Designing a minibinder against an NlpC/P60 protein

A phenylalanine sits in a loop of our target, an NlpC/P60 domain-containing protein from Flavobacteriales, flanked by an aspartate and an asparagine. Elsewhere in the same site, two consecutive tyrosines lead into two aspartates. Facing them is a helical minibinder of 65 residues.

Target sequence: MDSASKFLYVKLINDIVPHWYDTTWDFNGHTNIPNEGDIACGYFVSTTLKHLGFNLNRYKMAQQAGLIAAQVLQSKDELKRFSNLSFETLKQKLNSVYADGIYFVGLDNHVGYILIKDKELYFLHSSYYDDKVMIEPAETSPCFSSSFYVFAEITTNKDLIKKWILNTRLEIPVS

Starting binder: MTRRERDEKRYKEYDIAFLIKLLKAKVYQIERYLTEGNLEKAKSALEDFILIYKVLEEKIKEENQ

Modelled complex:
Amino acid sequence: MDSASKFLYVKLINDIVPHWYDTTWDFNGHTNIPNEGDIACGYFVSTTLKHLGFNLNRYKMAQQAGLIAAQVLQSKDELKRFSNLSFETLKQKLNSVYADGIYFVGLDNHVGYILIKDKELYFLHSSYYDDKVMIEPAETSPCFSSSFYVFAEITTNKDLIKKWILNTRLEIPVS
Amino acid sequence: MTRRERDEKRYKEYDIAFLIKLLKAKVYQIERYLTEGNLEKAKSALEDFILIYKVLEEKIKEENQ
Repeated sequence: MDSASKFLYVKLINDIVPHWYDTTWDFNGHTNIPNEGDIACGYFVSTTLKHLGFNLNRYKMAQQAGLIAAQVLQSKDELKRFSNLSFETLKQKLNSVYADGIYFVGLDNHVGYILIKDKELYFLHSSYYDDKVMIEPAETSPCFSSSFYVFAEITTNKDLIKKWILNTRLEIPVS
Repeated sequence: MTRRERDEKRYKEYDIAFLIKLLKAKVYQIERYLTEGNLEKAKSALEDFILIYKVLEEKIKEENQ
């Protein structure tokens, strides 16, 4: 992991996210302040990305379905998409194509981050099940179970990191 | 539009399977908040449960027509 990738990882996981743990989930939550108000799954992702310093519209990104939200971060042709897989098969496929790092994941009715560490998958999200921002093993998360998955690279995404450094606007794709 | 009206509109966009999953989540939340003594959040989860159940009931009736 190069220096910029390590800095992005540390800033998100060590500096930003710990303040957000236990912030209450709500369907319409869009707070900009950790543990003050509520935050929906899409807003948790878009807000923490904006706080990292990405140049994006956190409201518009949060309102997109997972496939469109993923395209804010990575071109459609580079996304990895999976359907109707067991967790074990999904994990094997992800480990075959992805290194350790932070990934956006879009699901049927939910979004969040997947942290891959030592080939294990951890789901970092605002949980509608536990009613709070949390990190948990993906295998046992009620919220991670889905028929459709889309992944966008974050810490391993050289084009995205370049946009981060240059303050390039991340656009919402037009269908 | 009120919060309840907005939530109801969003719940109507989900299929029956996901609505059932949301009901399960609310049952878990009610129990947890009551155990923690957080009556305000327990009541809020109960109100959400009732609204989701209403939407689910309507969807089931529509599918049986």

All structures and binding effects here come from a model, so experiments might tell a different story. Each variant is built on the best design so far, which we call the parent sequence.

Binder Y14, in a loop, rests against target F27 and N109, while F18 in helix 2 lies against target N109 and Y128. What happens with Y14I and F18S together? Predicted affinity is much lower, and the parent sequence stays. I14 retains only target F27, S18 retains only N109, and several polar contacts farther along helix 2 disappear. Losing two rings probably leaves this patch poorly covered, though we cannot divide the blame between the mutations.

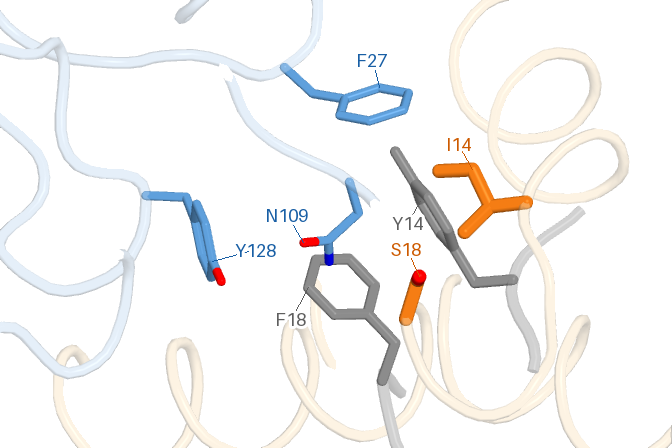
Y14I and F18S near target F27, N109 and Y128, with old side chains in gray, new ones in orange and target residues in blue. Dashes in these pictures mark polar contacts in a single prediction; a bond that most other predictions lack is treated as absent in the text.

What if F18E alone replaces the ring lying on target N109 and Y128? This is expected to hurt badly, and it is dropped. The glutamate makes neither contact and sits close to target D108. Lost packing and repulsion between the two acids are the likely costs.

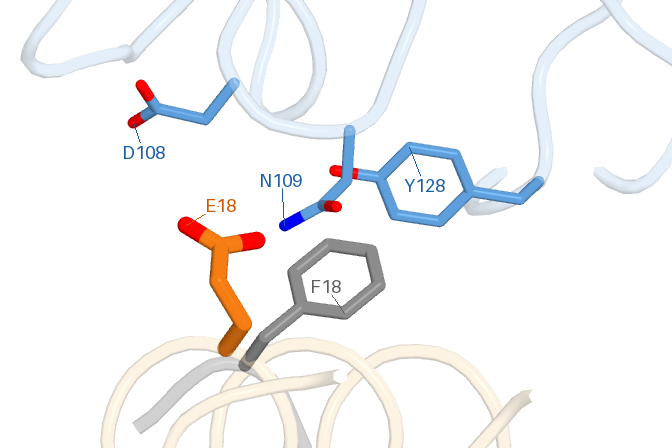
F18E beside target D108, N109 and Y128.

Y33, also in binder helix 2, leans on target D131 and hydrogen bonds to it. How does Y33L fare? It is predicted to destabilize the complex severely, so tyrosine stays. The variant cannot be placed reliably on the target, leaving no new contacts to inspect. A plausible explanation is that leucine has no hydroxyl to offer the aspartate.

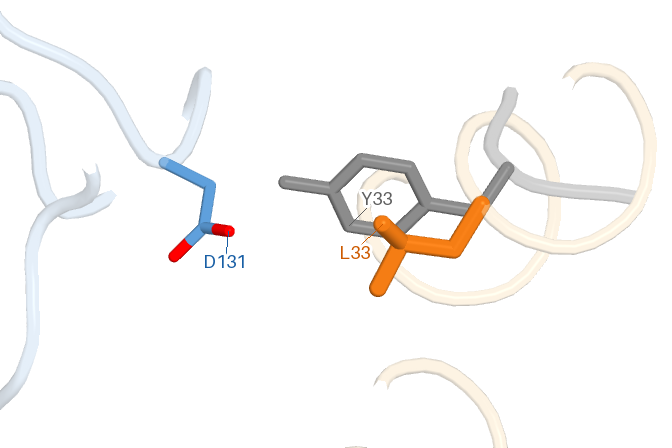
Y33L beside target D131.

Binder D7 in helix 1 hydrogen bonds to target N28, and Y28 in helix 2 touches target Y129 and D130, hydrogen bonding to the latter. What do you expect from D7N with Y28H? The modelled interaction gets stronger, and both enter the parent sequence. N7 bonds to target D26 as well as N28, and H28 preserves the tyrosine's contacts, although binder R32 loses its salt bridge to D130. A neutral amide may suit the neighborhood of D26 better than an acid does, but the pair shares the credit.

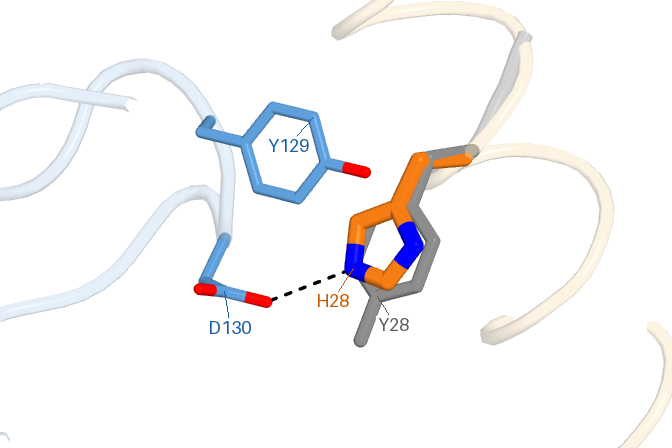
Y28H against target Y129 and D130.

So binder H28 now touches target Y129 and D130 and hydrogen bonds to D130. What does H28F do? It is predicted to be neutral, and histidine remains. Phenylalanine touches both residues without the hydrogen bond, and binder R10 loses a bond to the backbone of target F27. This suggests that a ring at position 28 can serve without a polar group.

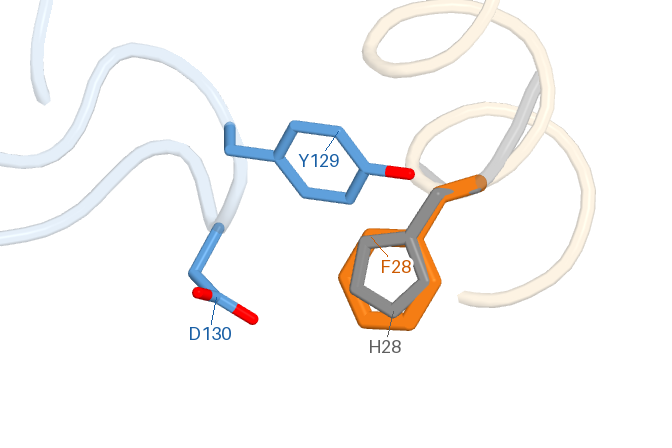
H28F against target Y129 and D130.

In helix 1, binder R6 only grazes target N28, whereas R10 lies against target F27 and hydrogen bonds to its backbone and to N28. Where do R6E and R10G take us? Predicted affinity is higher, and both are carried forward. E6 makes a backbone hydrogen bond with target N28, while G10 hardly reaches F27. Binder H28 also loses its packing against target D130, and K41 its hydrogen bond to target T24. The contacts do not readily explain the gain; perhaps the helix settles differently against this loop.

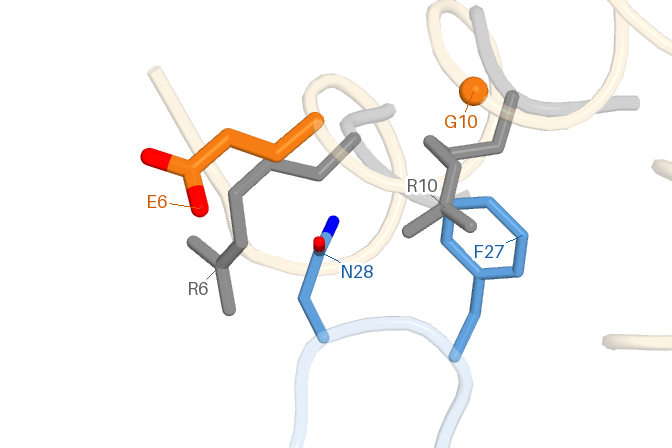
R6E and R10G near target F27 and N28.

That leaves binder K41, in helix 3, just brushing target T24. Does K41R, one positive side chain for another, make a difference? It is predicted to be beneficial and joins the parent sequence. The arginine rests against target T24 and forms a salt bridge with D131. This time a single mutation earns the credit, probably because arginine's longer reach and broad charged tip let it engage both residues.

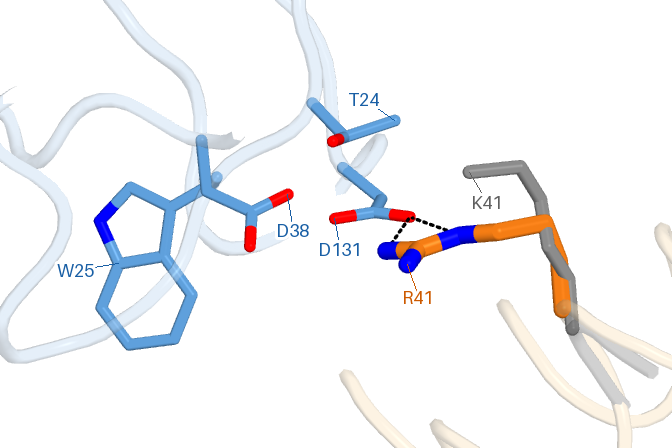
K41R among target T24, W25, D38 and D131.

In the current parent sequence, R32 of helix 2 again forms a salt bridge with target D130 and bonds to its backbone, but it also lies near the positive target K132. What follows from R32M? Predicted affinity is about the same, so arginine stays. Methionine makes only glancing contact with D130. Relief from repulsion may offset the lost bonds, or those bonds may be worth little to begin with.

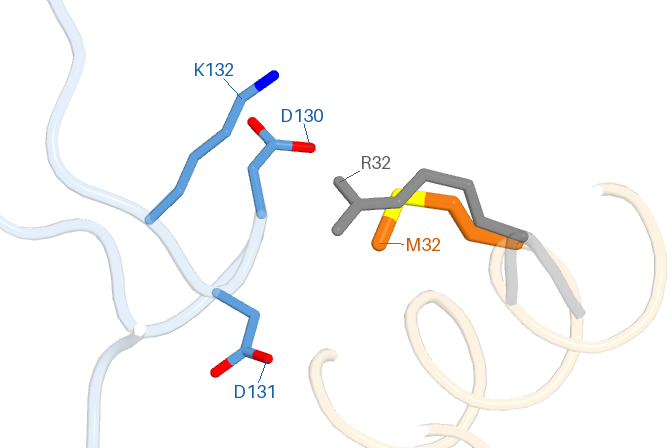
R32M near target D130, D131 and K132.

One helical turn away, binder Q29 hydrogen bonds to the backbone of target Y128 and Y129 and touches D131. Suppose we combine Q29S with R32M, again replacing the arginine paired with target D130? The modelled interaction hardly changes, and neither mutation is kept. Serine preserves the bond to the Y129 backbone, while methionine skims D130 and D131. Since R32M alone is also predicted to be neutral, a small polar residue seems adequate at position 29.

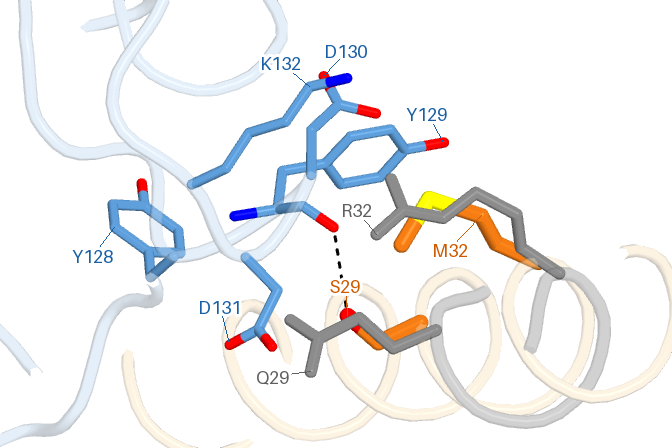
Q29S and R32M along target Y128, Y129, D130, D131 and K132.

Binder R3, in helix 1, forms salt bridges with target D26 and D38 and touches N28. What if R3T comes with Q29K, at the glutamine bonded to the backbone of target Y128 and Y129? The pair is predicted to be strongly deleterious and is discarded. K29 gains a salt bridge to target D131 but gives up the backbone bonds, and T3 loses both of the arginine's bridges. Binder E6, N7 and K21 each lose a hydrogen bond too. Either mutation could be responsible, since each removes polar contacts from its own end of the interface.

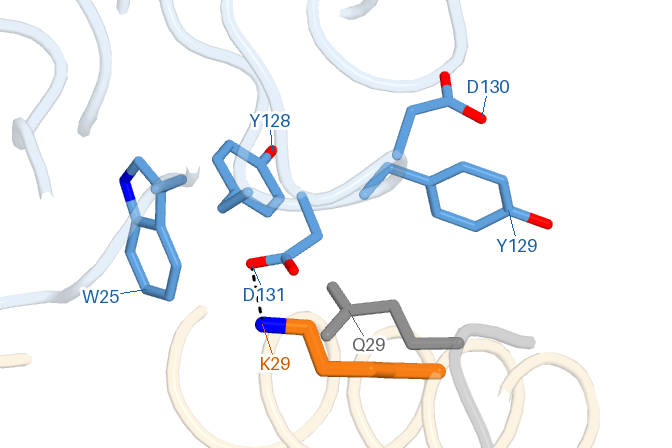
Q29K near target W25, Y128, Y129, D130 and D131.

Return to binder F18, against target N109 and Y128, and H28, which touches target Y129 and bonds to D130. How do F18Q and H28Y fare together? They are predicted to be neutral, leaving the parent sequence unchanged. Q18 touches target N109 and hydrogen bonds to it, Y28 lies against Y129 and D130, and binder R41 gains a salt bridge to target D38. Position 18 therefore need not be aromatic, at least in this pairing. Glutamine may compensate with a bond to N109 that neither serine nor glutamate makes.

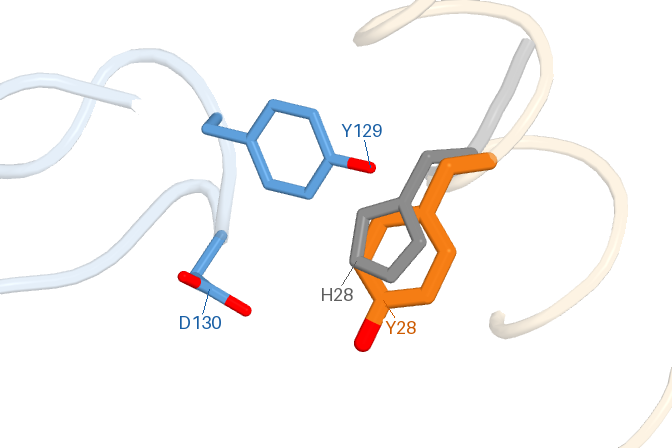
H28Y against target Y129 and D130.

Now take binder Q29 by itself, with its contact to target D131 and its bonds to the backbone of Y128 and Y129. What does Q29R bring? The modelled interaction gets much weaker, so glutamine stays. R29 bonds to the backbone of target W25 and forms a salt bridge with D131, but the original backbone bonds vanish, as does the bridge from binder R41 to D131. Both lysine and arginine thus trade away the tyrosine backbone for a charge pair, apparently a poor exchange.

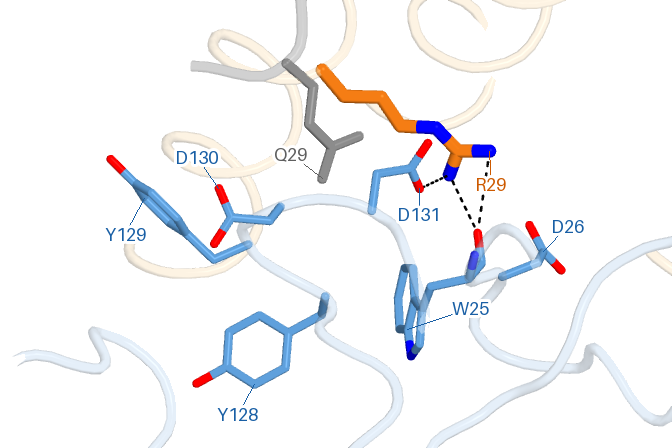
Q29R among target W25, D26, Y128, Y129, D130 and D131.

Binder A25 in helix 2 sits against target Y128 and Y129, while R41 touches target T24 and pairs with D131. What would you predict for A25W with R41N? They are expected to hurt greatly, and both are rejected. No dependable bound arrangement emerges, so we can only infer the cause. Tryptophan may be too bulky beside the tyrosines, asparagine cannot supply the salt bridge, and either might suffice.

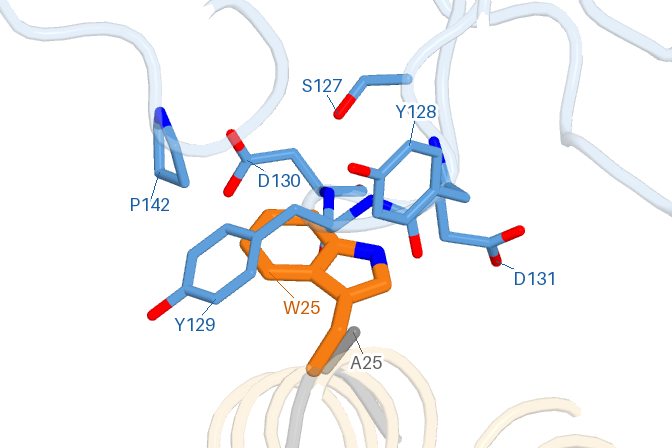
A25W laid onto the parent sequence's pose, near target S127, Y128, Y129, D130, D131 and P142.

Binder E47, in helix 3, has no lasting contact with the target. Does shortening it through E47D matter? Predicted affinity is essentially unchanged, and glutamate is retained. The aspartate finds no consistent partner either, as we might expect when the same charge stays outside the interface.

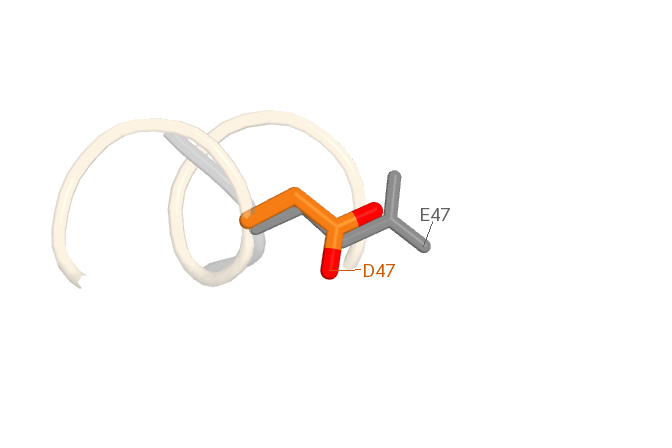
E47D, with no target residue close enough to be drawn.

Binder N7 hydrogen bonds to target D26 and N28, and G10 scarcely meets target F27. What if N7D and G10R restore the starting residues? This is predicted to destabilize the complex, so the parent sequence holds. R10 again lies against target F27 and bonds to N28, but D7 makes neither of the asparagine's bonds. Binder E6 loses its backbone bond, and R41 switches from target D131 to D38. The result fits the idea that the hydrogen bonds around position 7 matter, without isolating either mutation.

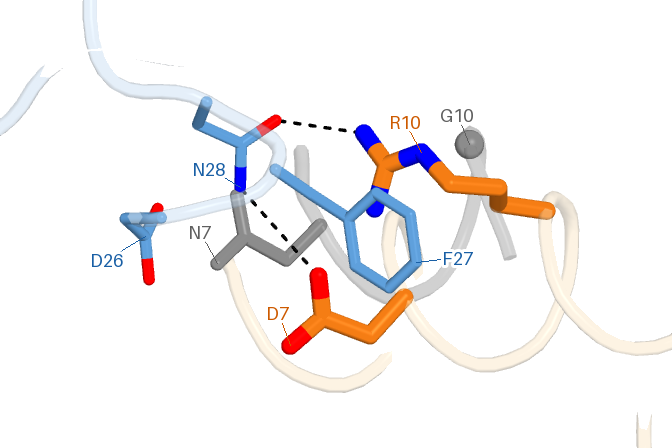
N7D and G10R beside target D26, F27 and N28.

Binder S44, in helix 3, makes no regular contact with the target. What comes of S44R? It is predicted to be neutral and is not adopted. R44 forms salt bridges with target D26 and D38, and binder R41 adds one with D38, so the contacts alone would mislead us. Perhaps these acids, already paired with binder R3, have little more to give.

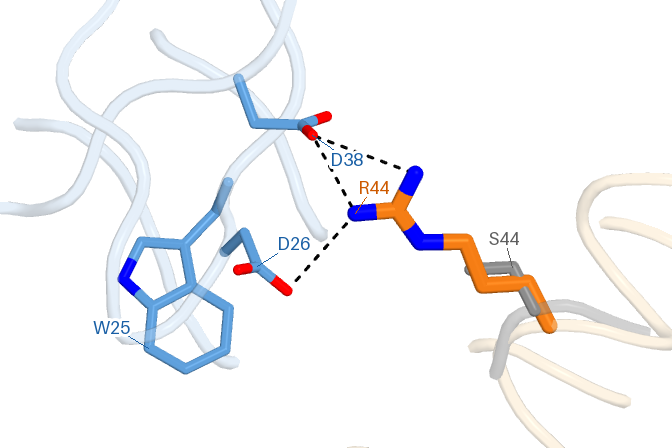
S44R near target W25, D26 and D38.

The best design overall carries R6E, D7N, R10G, Y28H and K41R. Its predicted affinity is much higher than that of the starting binder, and its interface is modelled with confidence.

Its sequence: MTRREENEKGYKEYDIAFLIKLLKAKVHQIERYLTEGNLERAKSALEDFILIYKVLEEKIKEENQ

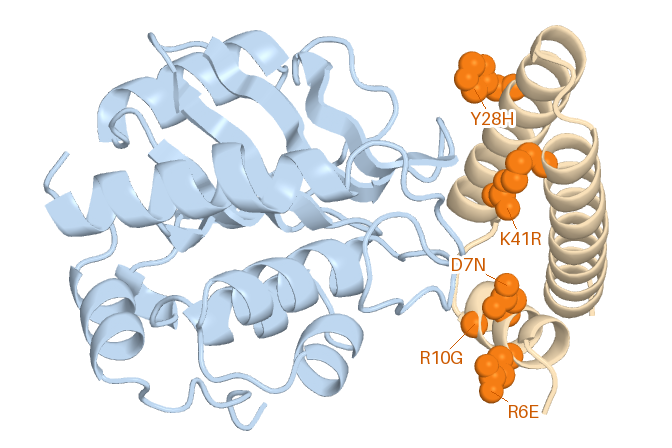
The whole final complex, with the target in pale blue, the binder in pale orange and the side chains that differ from the start as orange spheres.

What, then, does this target want? Around target D131, the predictions favor tyrosine at binder position 33 and arginine at 41, each supported by a single mutation. Position 29 appears to need an uncharged polar side chain, glutamine or serine, that bonds to the backbone of the target's tyrosine loop. Along target D26 to N28, they favor binder N7, E6 and G10 with R3 retained, though none is tested alone. Over target F27, N109 and Y128, they favor keeping binder Y14 and F18, with glutamine a possible substitute at 18. Binder position 28 accepts several rings, and 32, 44 and 47 tolerate the changes tried.

The predictions argue against an acid at binder position 18, a positive charge at 29 and leucine at 33, and less certainly against an acid at 7 or bulk at 25. Even on this acidic site, an extra salt bridge is no guarantee of stronger predicted binding.